# Fitting a nanobody to a DUF2188 domain-containing protein

A surface that mixes oily side chains with acids and exposed backbone poses a double problem: a binder must cover the nonpolar parts without depriving the polar groups of hydrogen bonds. The site considered here, on a DUF2188 domain-containing protein from Actinomycetes, presented such a mixture across a helix, a strand and the C-terminal loop.

Target sequence: MTLPEQPSPYRPAAPADNPWHWRLEDASGAEVTLSGPDAEQYADVAFPSQGDAESWIGETWSALADLGVTHVTLFDVDREVYGPMSLSA

Starting nanobody: QVQLVESGGGLVQPGGSLRLSCAASGFTFSDPPMTWVRQAPGKGPEWIAVIFGTGYILRTDSTKGRFTISRDNAKNTLYLQMTSLKPEDTALYYCAKGWFWDGGFEYRGPGTQVTVSS

Here is the predicted structure of the unmutated complex.
Amino acid sequence: MTLPEQPSPYRPAAPADNPWHWRLEDASGAEVTLSGPDAEQYADVAFPSQGDAESWIGETWSALADLGVTHVTLFDVDREVYGPMSLSA
Amino acid sequence: QVQLVESGGGLVQPGGSLRLSCAASGFTFSDPPMTWVRQAPGKGPEWIAVIFGTGYILRTDSTKGRFTISRDNAKNTLYLQMTSLKPEDTALYYCAKGWFWDGGFEYRGPGTQVTVSS
């Protein structure tokens, strides 16, 4: 298998200690980039385990929804584990 | 491809108990969260509880303490243990793959009817 020639410079390979992350998505399915002082605490978070990722989303989903995130997809590095999962009830 | 089939519903007296099951296939059952939802005639869907792959649980206040969600990953089965049933619990109960209702019918089963009446 041929590896990609250039990994994304914004999204480095997940560290060995924190391979789990959520892809934050809008209603069109495009990735949402959170920026600015009110949103930066939710940007680019990564977790050492699936359980940590799931506890985090269970605590933060309504704040993410207020920032315009409508769906999330769980990844272990580059492997899609599940999603998209709606944040609206 | 995703298939969910609920069972365990029926007619029960107030104060009674039922255990609902949801048999799942077509996906890696242990990965995603699974949800129970109910819908009474003429009303919108009401989510009851979600259980994540790691066992983390969120649940609605209206049935808290009476209904317990669980999953058996070895059997690809989701459960809802219901106790202290009331007439207002009468509804079609269905399981869904995911946190909240966000897909078409391909992400939920056809449901099992629970009727609570004296």

The structures, like the effect of every mutation, came from computation rather than measurement. Each step mutated the parent, meaning the best design up to that point. Numbering runs sequentially along each chain, and residues belong to the nanobody unless assigned to the target.

## Step 1: P33->V and F52->Y

P33 sat in CDR1 and F52 in CDR2, two of the three binding loops. Their contacts were unknown because the starting design could not be placed reliably on the target. Predicted binding was weaker after the mutations. The pose remained uncertain, offering no structural explanation, and the start stayed the parent.

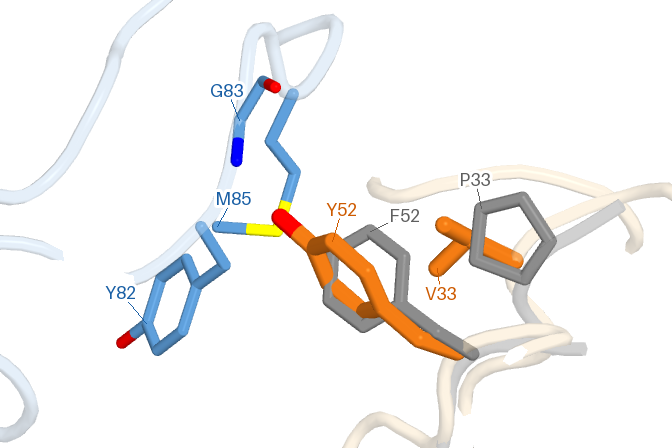
P33->V and F52->Y near target Y82, G83 and M85, with the parent laid onto the variant's pose (old side chains gray, new ones orange, target residues blue). Only one of the repeated predictions is pictured each time, with dashes for its possible hydrogen bonds; the description keeps to bonds found in a majority of the models.

## Step 2: F52->I and Y56->F

Two CDR2 aromatics with no established contacts were changed, one losing its ring and the other its hydroxyl. This variant was predicted to bind more weakly. It also lacked a dependable pose, so the cause was unclear.

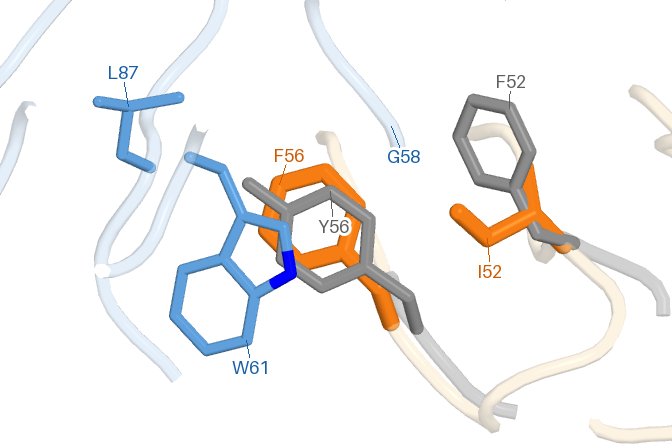
F52->I and Y56->F near target G58, W61 and L87, with the parent laid onto the variant's pose.

## Step 3: T54->S and W101->A

T54 in CDR2 lost a methyl group and W101 in CDR3 its indole ring; neither had known partners. Predicted binding was far stronger, and this variant became the parent.

A defined pose emerged. S54 lay against target Q50 and hydrogen-bonded to target E54 through both backbone and side chain. A101 nestled against target W61 and L87, while its backbone hydrogen-bonded to that of target S86. Smaller side chains may have let the loops approach closely enough to form these bonds, though neither mutation was tested alone.

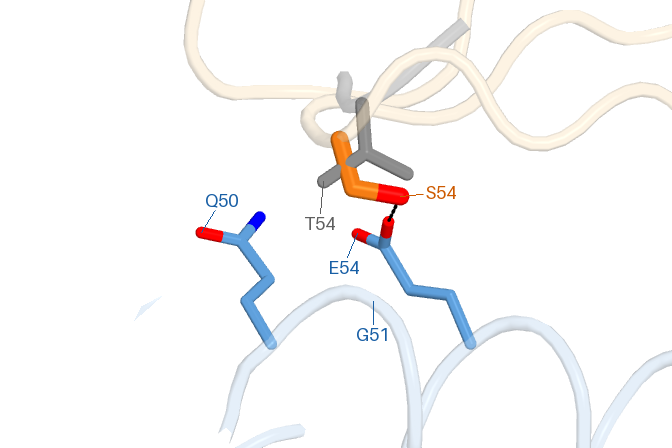
T54->S beside target Q50, G51 and E54.

## Step 4: S54->G and A101->T

Glycine removed the hydroxyl that bonded to target E54, and threonine enlarged the side chain facing target W61 and L87. The pair weakened predicted binding and was dropped.

G54 kept only the backbone bond to target E54. T101 touched target L87 and bonded to the backbone of target S86, but lost target W61. These losses probably outweighed a new bond from the backbone of D31 to target Q50.

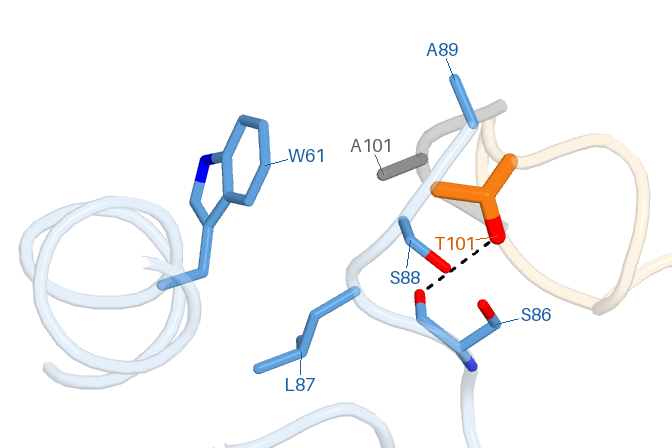
A101->T beside target W61, S86 and L87.

## Step 5: F52->V

The ring of F52 rested on target E54, I57 and M85. With valine there, the nanobody was predicted to bind far more weakly.

V52 reached only target E54, and the pose shifted: Y56 lost target E54, while W99 and A101 both lost target W61. The ring apparently anchored the nanobody, spanning helix and loop in a way that a short, branched side chain could not.

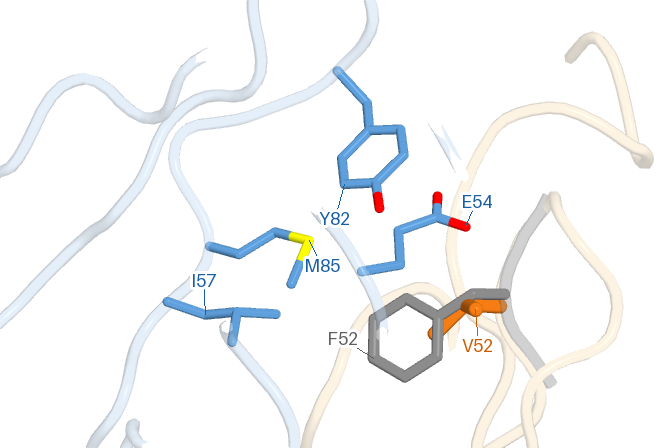
F52->V among target E54, I57, Y82 and M85.

## Step 6: P33->I

P33, which touched target Y82 and M85, was exchanged for a larger hydrophobic residue. Predicted binding became much weaker. I33 touched the same partners, so the contacts did not explain the loss. Proline's compact ring or its restraint on the backbone may have mattered.

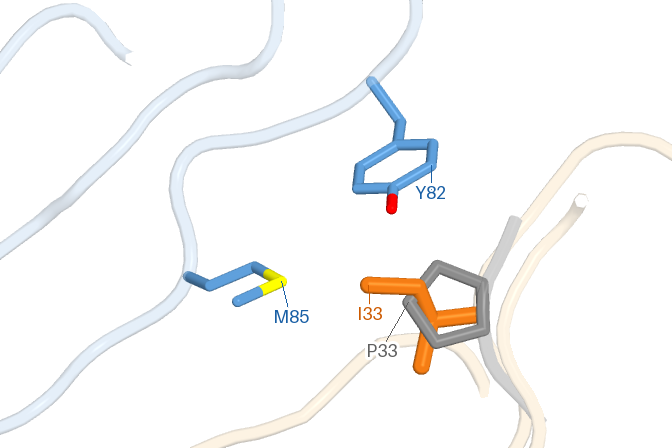
P33->I beside target Y82 and M85.

## Step 7: D31->V and F100->S

D31 in CDR1 only grazed target Q50 and Y82, whereas F100 in CDR3 leaned on target S86. The double mutant was predicted to bind more tightly and replaced the step 3 design as parent.

V31 packed against target V81, and S100 merely brushed target S86. Removing a negative charge near an acidic target could have helped, as could removing a bulky ring from beside a polar residue. The two contributions could not be separated.

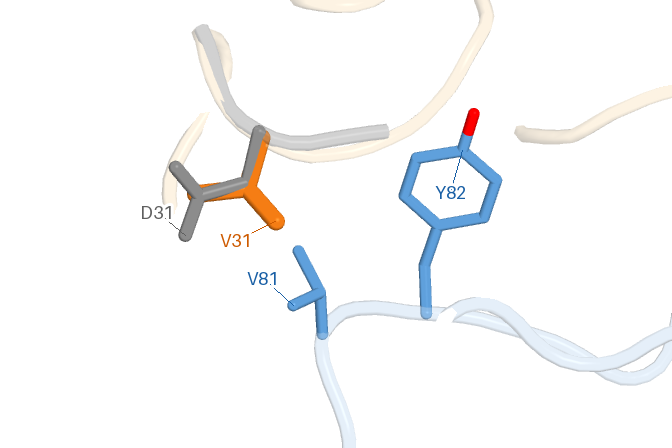
D31->V beside target V81 and Y82.

## Step 8: G53->P

G53 in CDR2 made a backbone hydrogen bond to target E54. Proline strengthened predicted binding and was carried forward into the new parent.

P53 settled against target Y82. The bond to target E54 disappeared, as expected for a residue without a backbone NH, and S54 lost its packing with target Q50. Contact between the proline and tyrosine rings, perhaps with a stiffer loop, seems to have more than repaid those costs.

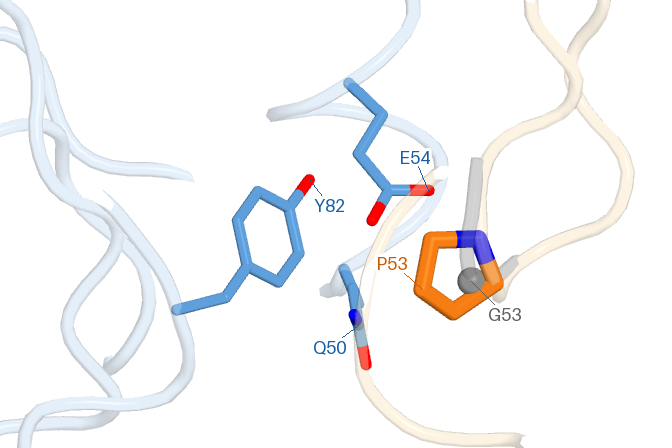
G53->P among target Q50, E54 and Y82.

## Step 9: P32->L and P53->I

Both prolines lay by target Y82, P32 in CDR1 skimming it and P53 resting on it. Replacing them made predicted binding far weaker.

L32 remained marginal, I53 touched target Q50 and Y82, and W99 gained target L87, so lost contacts were not the explanation. One or both prolines may have held the loops in a favorable shape.

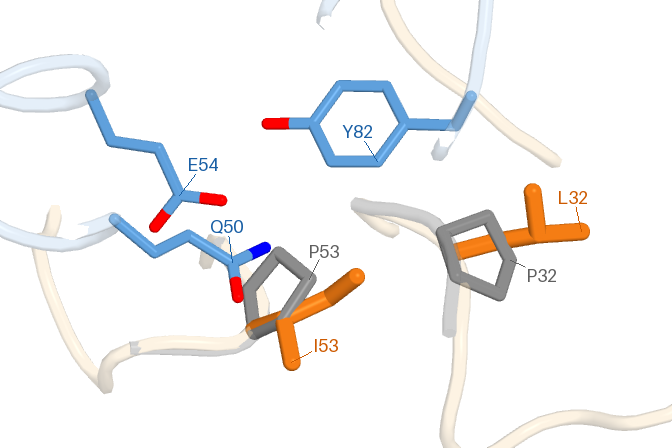
P32->L and P53->I near target Q50, E54 and Y82.

## Step 10: P33->R and F52->N

In this parent, P33 contacted target Y82, and F52 covered target E54, I57 and M85. The variant was predicted to bind much more weakly and could no longer be placed with confidence. Charged and polar side chains were probably poor substitutes on this largely nonpolar patch.

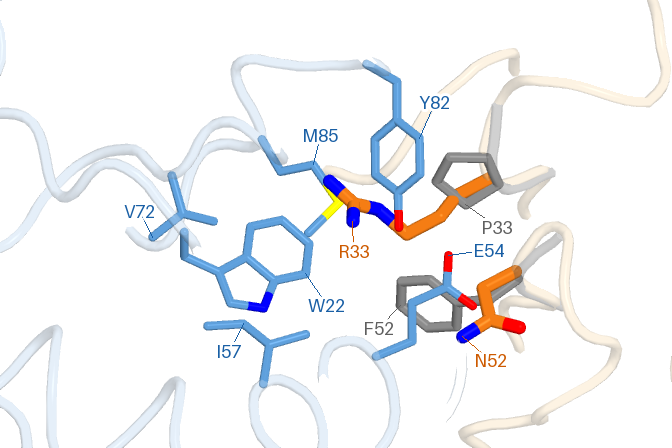
P33->R and F52->N near target E54, I57, Y82 and M85, with the variant laid onto the parent's pose.

## Step 11: F52->Q and Y56->F

Y56 lay along the target helix at E54, S55 and G58, next to the patch under F52. Much weaker predicted binding followed the two mutations.

The nanobody adopted another pose, with Q52 touching target E54 and bonding to its backbone, and F56 meeting target I57, G58 and W61. Given step 5, losing the ring at 52 was a plausible cause, although the missing tyrosine hydroxyl may have contributed.

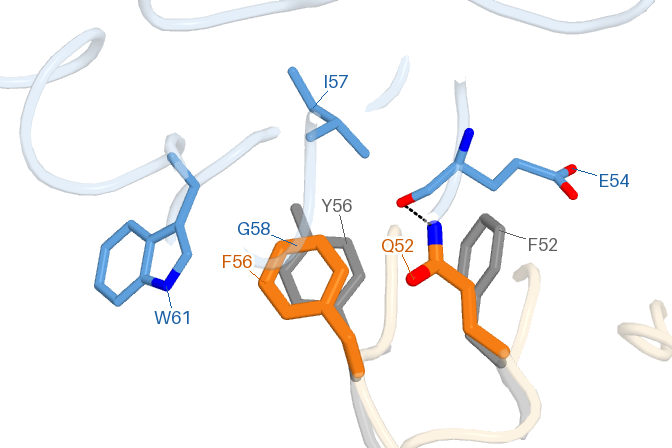
F52->Q and Y56->F near target E54, I57, G58 and W61, with the parent laid onto the variant's pose.

## Step 12: A101->L

A101 touched target W61 and L87 and paired its backbone with that of target S86. The leucine variant was predicted to bind more weakly. All those contacts survived, leaving no obvious cause. A close fit with little spare room would agree with the variants carrying tryptophan or threonine here.

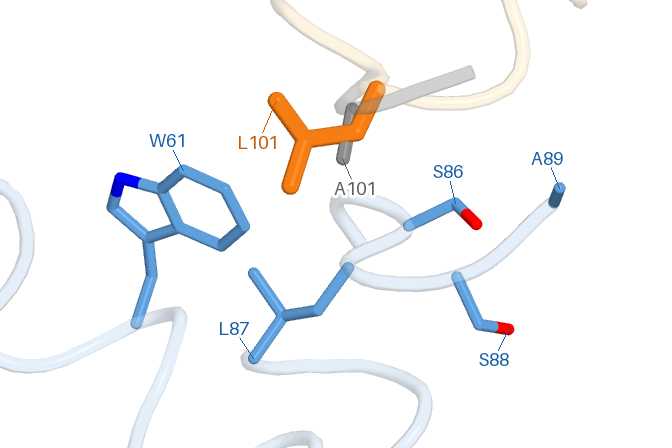
A101->L beside target W61 and the target loop from S86 to A89.

## Step 13: F52->Y and P53->S

A hydroxyl was added to the ring covering target E54, I57 and M85, and serine replaced the proline against target Y82. Predicted binding was weaker.

Y52 kept target E54 and M85 but lost target I57. S53 left target Y82 and only grazed target Q50 and E54. Either loss of nonpolar packing could have been responsible, despite a new contact between A101 and target A89.

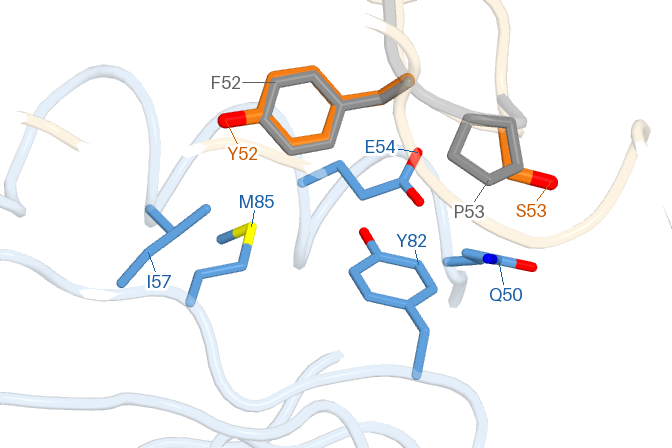
F52->Y and P53->S among target Q50, E54, I57, Y82 and M85.

## Step 14: P33->D and Y56->H

P33 sat against target Y82, and Y56 against target E54, S55 and G58. With both replaced, the design was predicted to bind far more weakly.

In the altered pose, D33 had no consistent partner and H56 touched target W61. Aspartate likely suited the aromatic surface poorly, and histidine may have covered the helix less well than tyrosine.

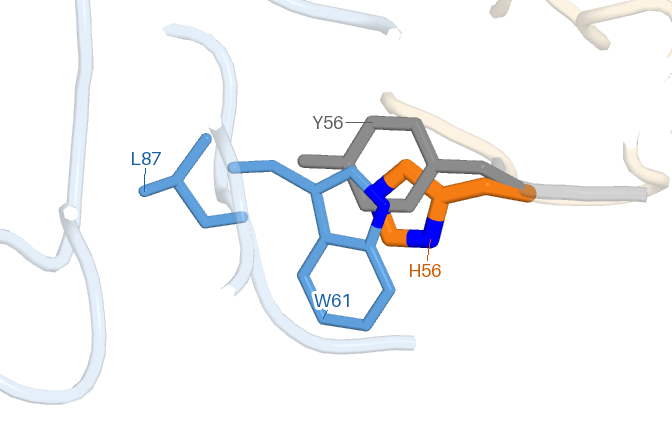
Y56->H near target W61 and L87, with the parent laid onto the variant's pose.

## Step 15: V31->K

By this stage V31 made only glancing contact with target V81 and Y82. Lysine left predicted binding essentially unchanged, and the parent was retained.

K31 just brushed target Y82, suggesting a tolerant position at the rim. This also cast doubt on valine's packing as the source of the gain in step 7.

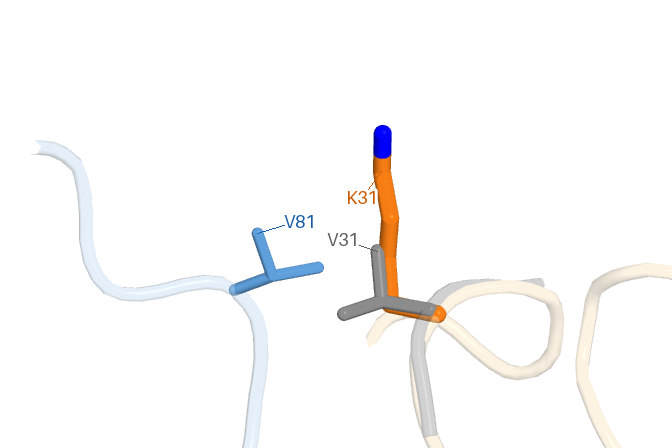
V31->K near target V81.

## Step 16: S54->W and D102->N

S54 hydrogen-bonded to target E54. D102 in CDR3 paired its backbone with that of target S88 and touched target A89. The mutations gave weaker predicted binding.

The nanobody sat differently: W54 reached target I57, W61, V72, M85 and L87 and bonded to the backbone of target S86, while N102 had no stable contact. The indole may have favored this nonpolar patch at the expense of the parent's hydrogen bonds.

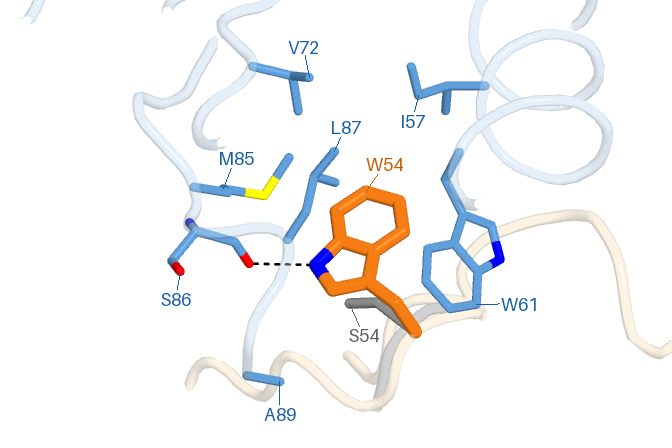
S54->W near target I57, W61, V72, M85 and L87, with the parent laid onto the variant's pose.

## Step 17: F52->N and S54->N

Asparagine replaced both the ring on target E54, I57 and M85 and the serine bonded to target E54. Predicted binding was far weaker, and no reliable pose remained. Removing the aromatic anchor was a likely cause, with the share of N54 unknown.

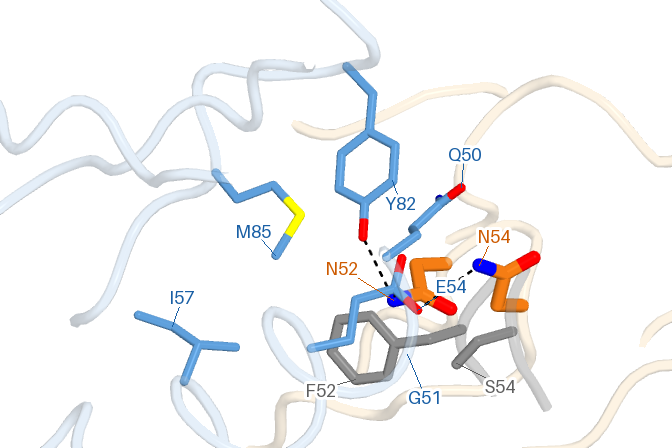
F52->N and S54->N near target Q50, E54, I57 and M85.

## The best design

The step 8 design ranked highest, carrying D31->V, G53->P, T54->S, F100->S and W101->A. It had a confidently modelled interface and was predicted to bind far more tightly than the start.

Final sequence: QVQLVESGGGLVQPGGSLRLSCAASGFTFSVPPMTWVRQAPGKGPEWIAVIFPSGYILRTDSTKGRFTISRDNAKNTLYLQMTSLKPEDTALYYCAKGWSADGGFEYRGPGTQVTVSS

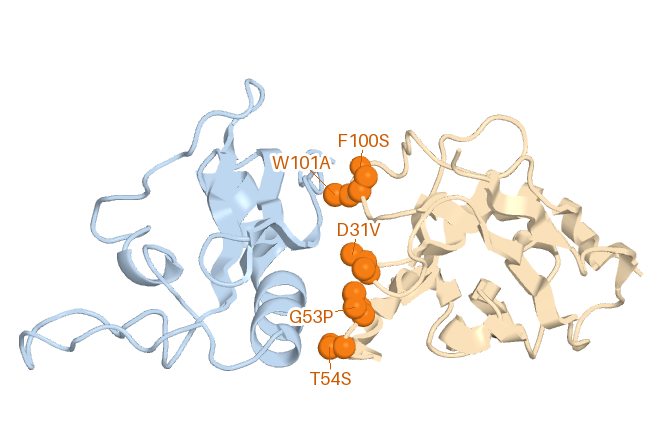
The final complex, with the target pale blue, the nanobody pale orange and side chains that differ from the start as orange spheres.

## What this target wants from a binder

The predictions favored phenylalanine at 52, covering target E54, I57 and M85, with prolines at 33 and 53 against target Y82. Single mutations supported all three choices. Serine at 54 hydrogen-bonded to target E54 and tyrosine at 56 lay along the helix, though these positions changed only alongside others.

In CDR3, the predictions favored a small alanine at 101, touching target W61 and L87 while the backbone at 101 and 102 bonded to target S86 and S88. W99 on target W61 and M85, and L58 on target G58, completed the interface but were never varied. Position 31 accepted valine or lysine.

The changes to avoid were smaller or polar residues at 52, replacement of the interface prolines, and added bulk at 101 and possibly 54. Extra contacts alone did not ensure stronger predicted binding; compact residues around an aromatic anchor served best.